# Reshaping a minibinder for a NodB homology domain

The target is a NodB homology domain-containing protein from Thermomonosporaceae. Its binding site consists largely of loops and a short helical stretch, mixing aromatic and charged side chains.

Target sequence: MVRTTKYAIIGVGVLLAAGCSHAERHARTAGQHATLGRKAQATPSPAPPPARKIDCDRVKCVALTFDDGPGPYTARLLDTLKKDGVRATFFMLGENVGAHRDVVRRMALEGQEVANHSWSHPDLTTLSTAEVRSQIQRTQKVIKDASGMAPTLVRPPYGSTNKRVGHAVGMPLILWSVDTLDWRYRNVTRDTRVGIKDPEAGGIVLFHDIHKPSVDSIPKVVEGLKKRGFTFVTVSELFGGERLTGGQTYTERVTKPAQVNANPPPSGSPAGSPAGPTPGSTAPGSTAPASPAPTSPGPVSPGPVGPSPASSAG

Starting binder, with 65 residues and three helices: MKLFSELSEEEKKEMVKEIDKFFEEFLKEFEKNKGFKPYLLTGFFRKAFVKKYGQEYFDDWYFNL

This is the structural model for those sequences.
Amino acid sequence: MVRTTKYAIIGVGVLLAAGCSHAERHARTAGQHATLGRKAQATPSPAPPPARKIDCDRVKCVALTFDDGPGPYTARLLDTLKKDGVRATFFMLGENVGAHRDVVRRMALEGQEVANHSWSHPDLTTLSTAEVRSQIQRTQKVIKDASGMAPTLVRPPYGSTNKRVGHAVGMPLILWSVDTLDWRYRNVTRDTRVGIKDPEAGGIVLFHDIHKPSVDSIPKVVEGLKKRGFTFVTVSELFGGERLTGGQTYTERVTKPAQVNANPPPSGSPAGSPAGPTPGSTAPGSTAPASPAPTSPGPVSPGPVGPSPASSAG
Amino acid sequence: MKLFSELSEEEKKEMVKEIDKFFEEFLKEFEKNKGFKPYLLTGFFRKAFVKKYGQEYFDDWYFNL
């Protein structure tokens, strides 16, 4: 049932570095040597299951992601994911972790990816470099303390970032390719429809688990996407086998074989790099998928207060 | 002005209508811009909202709606 024994006990942080293929192995150093000397038959405390090796170039992968939690509905969301055998990724606010430590621990034990959404949800581009680091580091600490896992991925509030923020964060920055707008419409039927219809292979789908309709849509979203042939992965699993670069942004995995066929002819390939309609770069940090910013107007809008593109008239 | 969370239920109903209209007008203009990506929508809307209603109101509305 829970994969508590060998994987966590082996403590070869290597294995515990599941989700953290690009992570600082140092995060596991504290436990690694302790478990290396253990007998195989030790009876350990429950521990996170090992990372899966899923070839998202061979199967259709989708990453469901949830921002701003944990919150009052997060435990029920975990029940749904567990019942359906689905893994997802939680970009959490550090300030919310303290009141929900048991839920955050549960995420890790049930194979969900824990990830960083800053401490208090500021637009990171408005902060000094030191303040950005503080927002991230405080959140790293409380998530690690609650879950036993240090996040390796950050999602900037509002998707707002720039070169300075990315450098200060030092971890891959995860945006999305499907915005459900669940935070805006708060409507279970709409969240369900968008969550089923809009994802494409390699897609990263944005939800917010602080909203009841978002959580309530997930059973049908999972059912619908399973019918479309999707495999549910964490964001780290989505990019498995690729090297993510700290500070770079990623909106999706550009998959080669199956998804190229599902997309329009080469001229309509995923927004990623025109890295040719041929395969997206194996490095998810390649410019195409992770950094539409370079070519788009105010991408990753360093979110000045107020919607900068907002003069929205533009 | 009162924060969204401080409004009566009737006042909230009217404010939701106003914000819905504001969002739809914003979305119409946002979609005219070629090259904008899905991940830009939320940040751009936040800035427009803050310009009209202020940051404190946005935070209250966004997290307490």

All structures and binding effects here are computed predictions, not measurements.

Initially, binder Asp20 and Arg46 form salt bridges with target Arg184 and Asp123, respectively, while binder Thr42, Phe45, Trp61 and Tyr62 gather around target Trp183. Each trial makes substitutions in the template, meaning the best binder so far.

## Trial 1: Asp20→Glu

If Asp20→Glu is engineered into this binder, the target is predicted to find it a far looser partner. Asp20, in helix 1, pairs with target Arg184, whereas the variant cannot be placed reliably. Glutamate keeps the charge but adds a methylene, suggesting that reach matters. Asp20 stays.

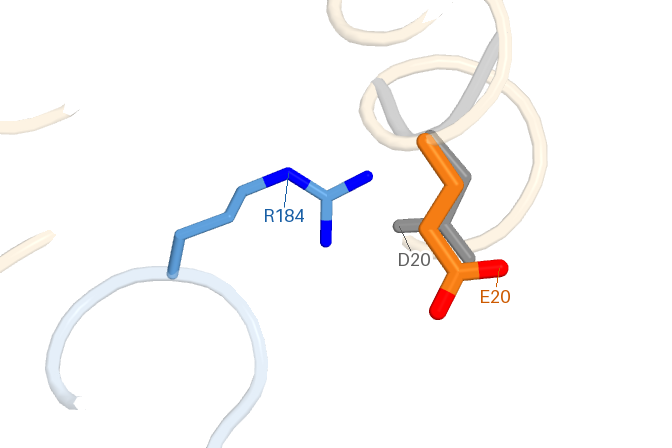
Asp20→Glu laid onto the template's pose, with the old side chain gray, the new one orange and target Arg184 blue. Dashes in these pictures mark polar contacts in a single prediction; only those that persist from model to model count as bonds in the text.

## Trial 2: Leu65→Gln

The Leu65→Gln mutant should bind about as the template does. This terminal residue keeps its packing and backbone hydrogen bond with target Arg186 and adds a hydrogen bond to target Trp183's backbone. As the pose shifts, binder Pro38's backbone also bonds to target Trp176. The new bonds may merely replace bonds to water, and leucine stays.

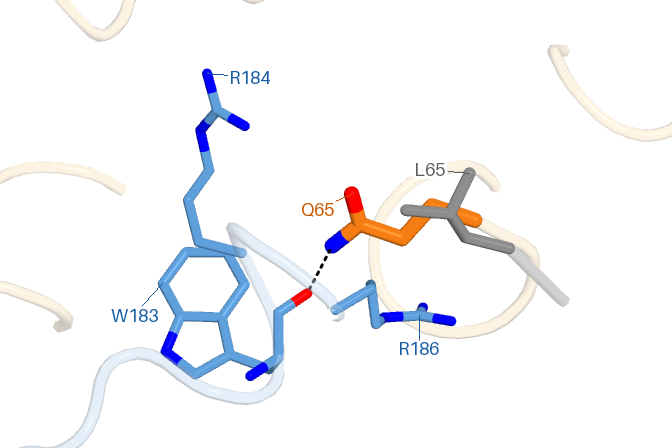
Leu65→Gln beside target Trp183, Arg184 and Arg186.

## Trial 3: Phe23→Leu, Arg46→His, Lys47→Arg

What Phe23→Leu, Arg46→His and Lys47→Arg do to predicted binding is weaken it. In the template, Phe23 rests against target Arg184 and Tyr185, Arg46 bridges to target Asp123, and Lys47 grazes that aspartate. The variant has no trustworthy pose, and no single substitution can be blamed. None is kept.

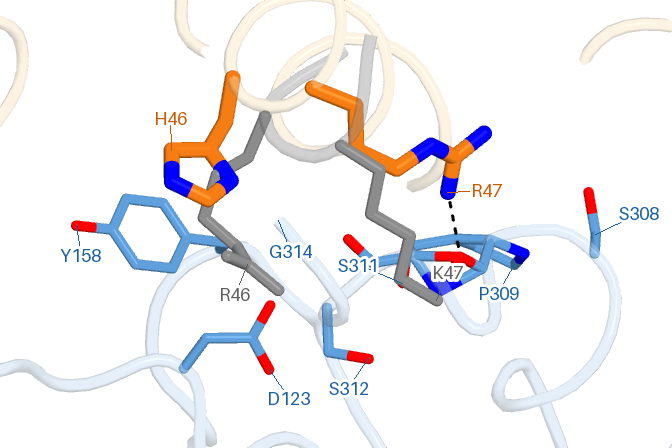
Arg46→His and Lys47→Arg with target residues including Asp123 and Tyr158.

## Trial 4: Lys37→Ile, Tyr39→Phe, Phe63→Ile

With Lys37→Ile, Tyr39→Phe and Phe63→Ile, the target is expected to find the binder a looser partner. Originally, Lys37 brushes target Pro292, Tyr39 lies against target Leu175, Trp176 and Thr251, and Phe63 meets target His121. The variant's placement is too uncertain to reveal which change matters, and the template stands.

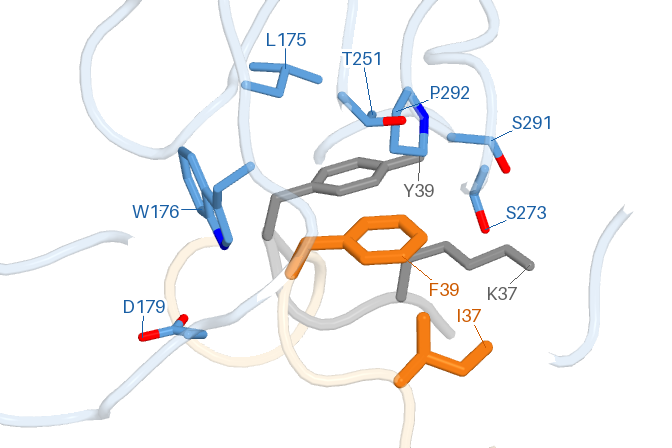
Tyr39→Phe and Lys37→Ile with target residues including Leu175, Trp176, Thr251 and Pro292.

## Trial 5: Phe23→Val, Phe44→Leu, Ala48→Asp

The Phe23→Val, Phe44→Leu, Ala48→Asp mutant should bind less avidly than the template, which is retained. No dependable pose emerges. Valine may cover target Arg184 and Tyr185 less well than a ring does. Phe44 and Ala48, in helix 2, lack lasting target contacts, so their replacements might act through the fold.

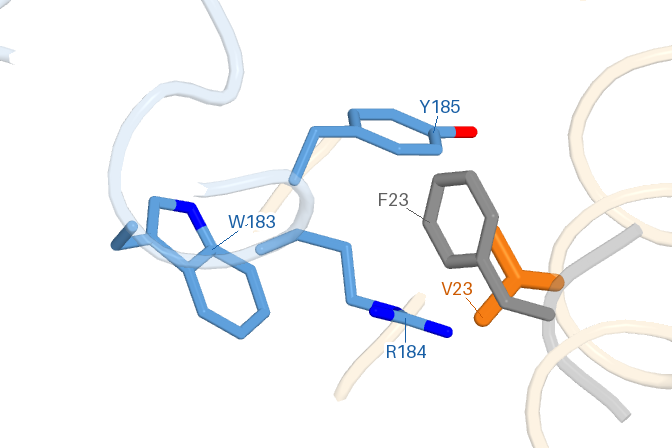
Phe23→Val beside target Trp183, Arg184 and Tyr185.

## Trial 6: Asn33→Leu

What Asn33→Leu does to computed binding is leave it essentially as is. The pose shifts, but neither side chain at this loop position engages the target consistently, which may explain the indifference. Asn33 stays.

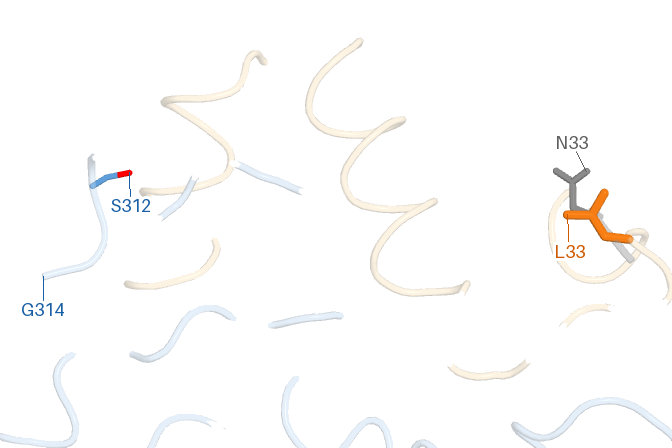
Asn33→Leu with target Ser312 and Gly314.

## Trial 7: Phe23→Tyr, Phe44→Pro, Ala48→Val

If Phe23→Tyr, Phe44→Pro and Ala48→Val are introduced, the target should find the binder a far looser partner. No reliable pose shows whether position 23 still reaches target Arg184 and Tyr185. Proline lacks a backbone amide hydrogen and plausibly disrupts helix 2, though its effect is not isolated. All three are dropped.

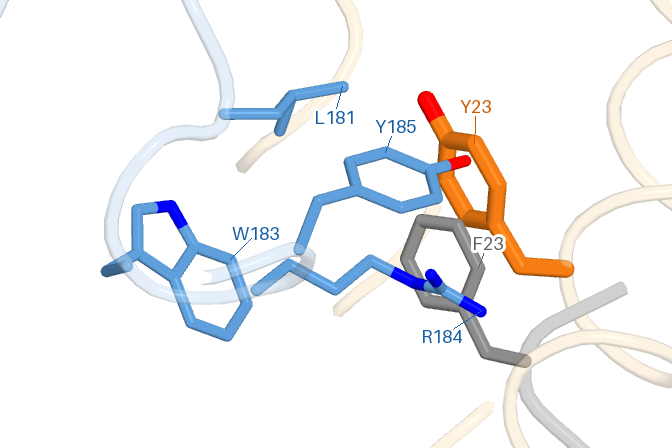
Phe23→Tyr beside target Leu181, Trp183, Arg184 and Tyr185.

## Trial 8: Glu31→Tyr, Leu40→Glu, Thr42→Asp

The Glu31→Tyr, Leu40→Glu, Thr42→Asp mutant should bind more avidly than the template. Positions 31 and 40 have no persistent target contact before or after. Thr42, in helix 2, touches target Tyr158 and Trp183; in a different pose, Asp42 packs against and hydrogen-bonds to Trp183, despite lying near negatively charged target Asp179. That bond may help, but the credit cannot be divided. This variant becomes the template.

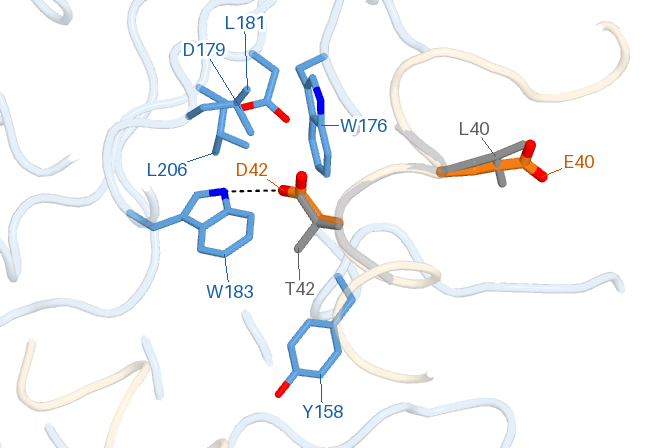
Thr42→Asp and Leu40→Glu, with the old binder laid onto the new pose, near target residues including Tyr158, Asp179 and Trp183.

## Trial 9: Arg46→His

What Arg46→His alone does to predicted binding is strengthen it. Histidine gives up the salt bridge to target Asp123 but adds a hydrogen bond to target Tyr158, which it still lies against. In the shifted pose, binder Gly43 and target Tyr158 bond backbone to backbone. Binder Tyr62 and Phe63 leave target His121, and Tyr62 packs against and hydrogen-bonds to target His211.

The shorter side chain may let helix 2 settle closer. His46 joins the template. It also appears in trial 3, a reminder that a group's outcome on another template says little about one member.

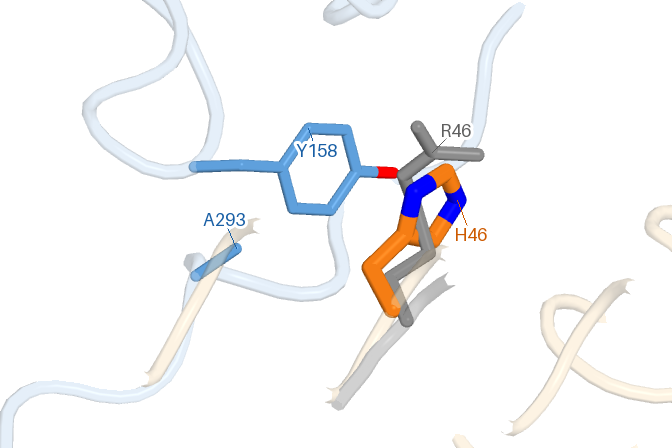
Arg46→His, with the old binder laid onto the new pose, near target Tyr158 and Ala293.

## Trial 10: Tyr39→Asn, His46→Leu

Given Tyr39→Asn and His46→Leu, the target is predicted to find the binder a far looser partner. In a changed pose, Asn39 retains target Leu175 and Trp176 but loses Thr251. Leu46 touches target Asp123 and Tyr158, but its nonpolar side chain cannot hydrogen-bond, a possible cause of the decline. Neither is kept.

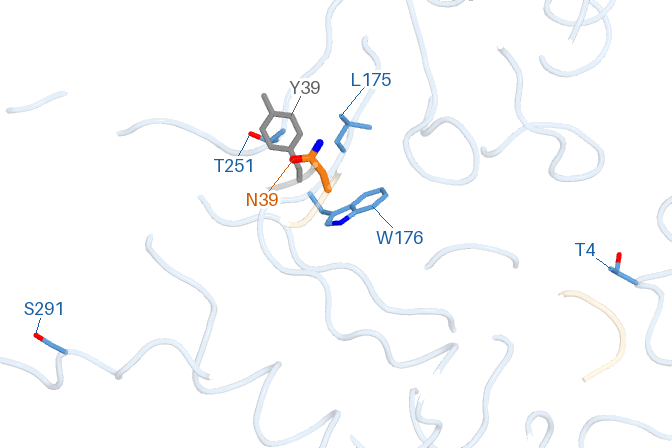
Tyr39→Asn with target residues including Leu175, Trp176 and Thr251.

## Trial 11: Leu41→Val

The Leu41→Val mutant should bind less avidly than the template. Contacts do not explain this: neither residue holds the target steadily, and the shifted pose even gains a hydrogen bond between binder Glu24 and target Tyr185. Perhaps β-branched valine suits helix 2 less well. Leu41 stays.

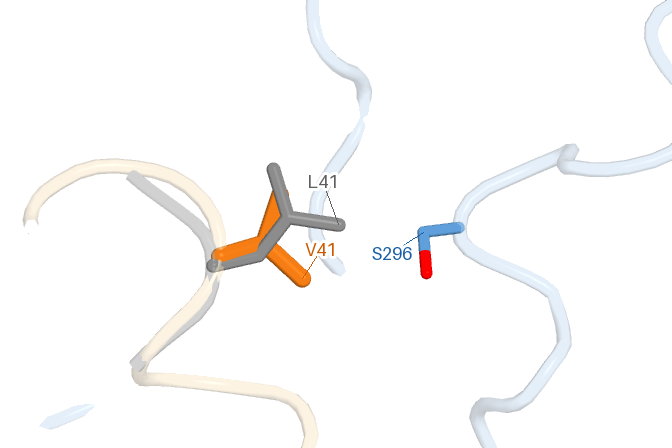
Leu41→Val, with the old binder laid onto the new pose, near target Ser296.

## Trial 12: Asp59→Glu

What Asp59→Glu does to modelled binding is leave it about the same. Although the pose differs, this helix 3 position keeps its charge and still lacks a regular target partner. The template is unchanged.

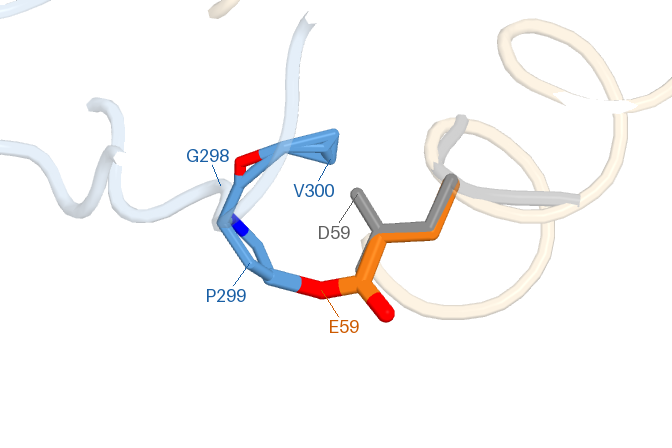
Asp59→Glu, with the old binder laid onto the new pose, near target Gly298, Pro299 and Val300.

## Trial 13: Glu24→Asp, Phe36→Lys

If Glu24→Asp and Phe36→Lys are built in, the target should find the binder a roughly unchanged partner. The pose shifts and position 24 loses only a glancing contact with target Tyr185, while loop position 36 has no stable contact either way. Neither is carried forward.

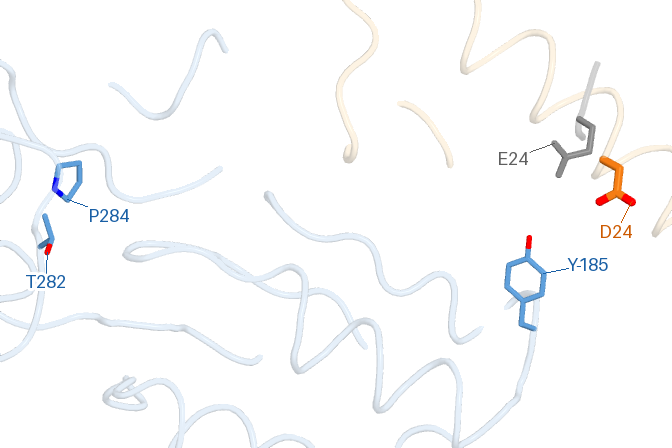
Glu24→Asp with target Tyr185, Thr282 and Pro284.

## Trial 14: Lys37→Phe, Phe45→Met, Trp61→Tyr

The Lys37→Phe, Phe45→Met, Trp61→Tyr mutant should bind less avidly than the template. Phe45 and Trp61 both press against target Trp183. In the variant's different pose, Met45 touches target Trp183 and Arg184, Tyr61 only skims target Arg186, and position 37 remains unengaged. Thinner aromatic packing around Trp183 is a plausible cause, and the template stands.

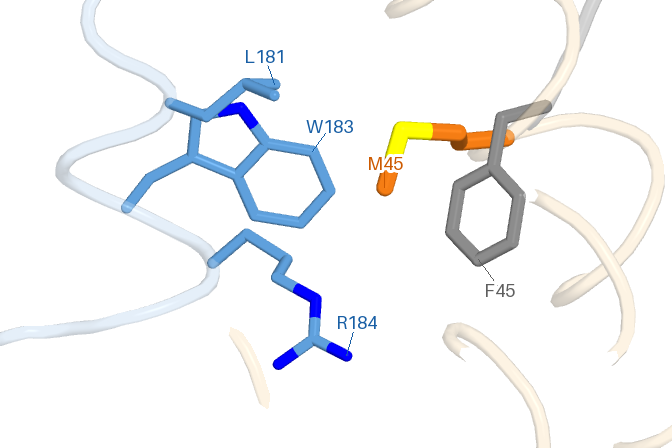
Phe45→Met beside target Leu181, Trp183 and Arg184.

## Trial 15: Tyr31→Lys

What Tyr31→Lys does to predicted binding is leave it much as is. The pose shifts, and this helix 1 position loses a faint contact with target Pro289. Tyr31 stays, though it probably contributes little to the gain in trial 8.

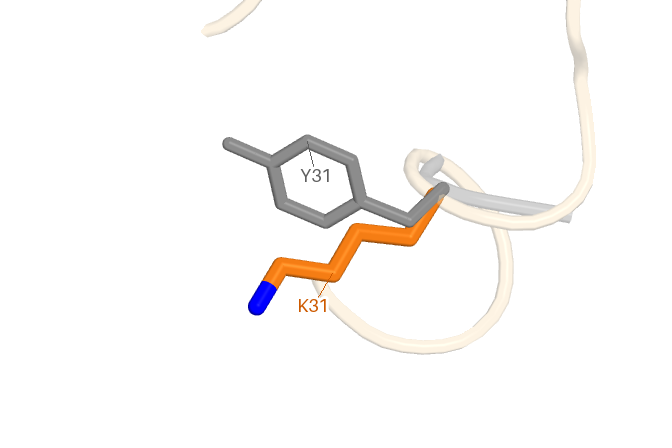
Tyr31→Lys, with the old binder laid onto the new pose and no target residue close enough to draw.

## Trial 16: Pro38→Val, Tyr39→Ser

With Pro38→Val and Tyr39→Ser, the target is expected to find the binder a tighter partner. Unlike proline, Val38 lightly touches target Trp176, Ser177 and Asp179. Ser39 keeps target Leu175 and Trp176 but loses Thr251, in a different pose. Asn39 has those same partners in trial 10, so they alone cannot explain the gain. The pair may reseat the start of helix 2, and both are kept.

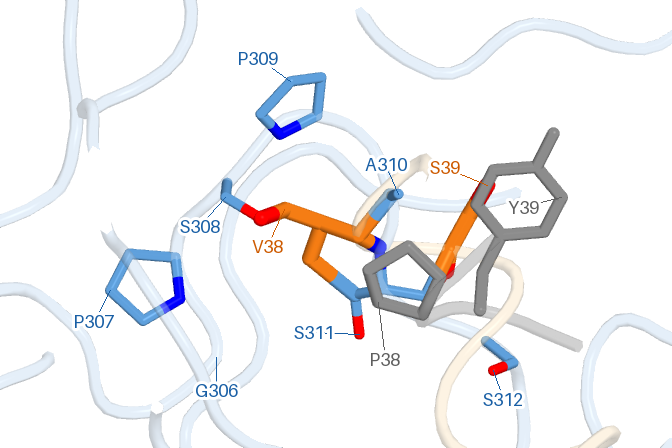
Pro38→Val and Tyr39→Ser with target residues Gly306 through Ser312.

## What this target wants from a binder

The best design carries Glu31→Tyr, Pro38→Val, Tyr39→Ser, Leu40→Glu, Thr42→Asp and Arg46→His. It is predicted to bind far better than the start, with a confidently modelled interface.

Final sequence: MKLFSELSEEEKKEMVKEIDKFFEEFLKEFYKNKGFKVSELDGFFHKAFVKKYGQEYFDDWYFNL

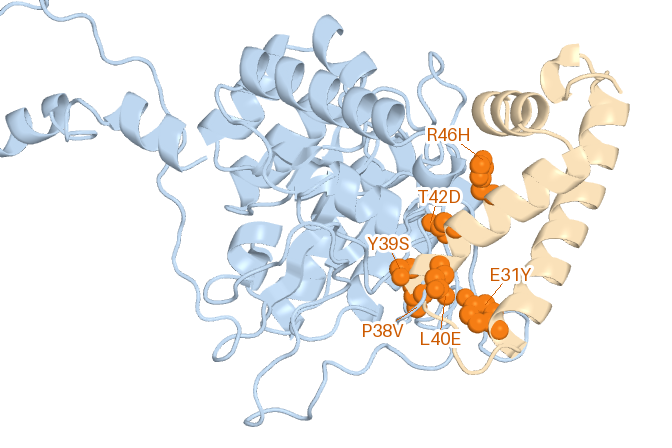
The final complex, with the target pale blue, the binder pale orange and side chains that differ from the start as orange spheres.

The predictions favor aromatic binder residues around target Trp183: Phe45, Trp61 and Tyr62, the last also hydrogen-bonding to target His211. In helix 1, they favor the short acid Asp20 against target Arg184, with Phe23's ring against Arg184 and Tyr185. In helix 2, they favor compact, polar His46 and the Gly43 backbone at target Tyr158. Binder Ser39 and Asp42 offer small polar side chains to target Trp176, though neither is tested alone, and Asp42's earlier bond to Trp183 does not persist.

The predictions argue against lengthening binder Asp20 or placing valine at 41. Less certainly, because the evidence comes from grouped substitutions, they disfavor proline at 44, leucine at 46 and replacing the rings at 23, 45 and 61.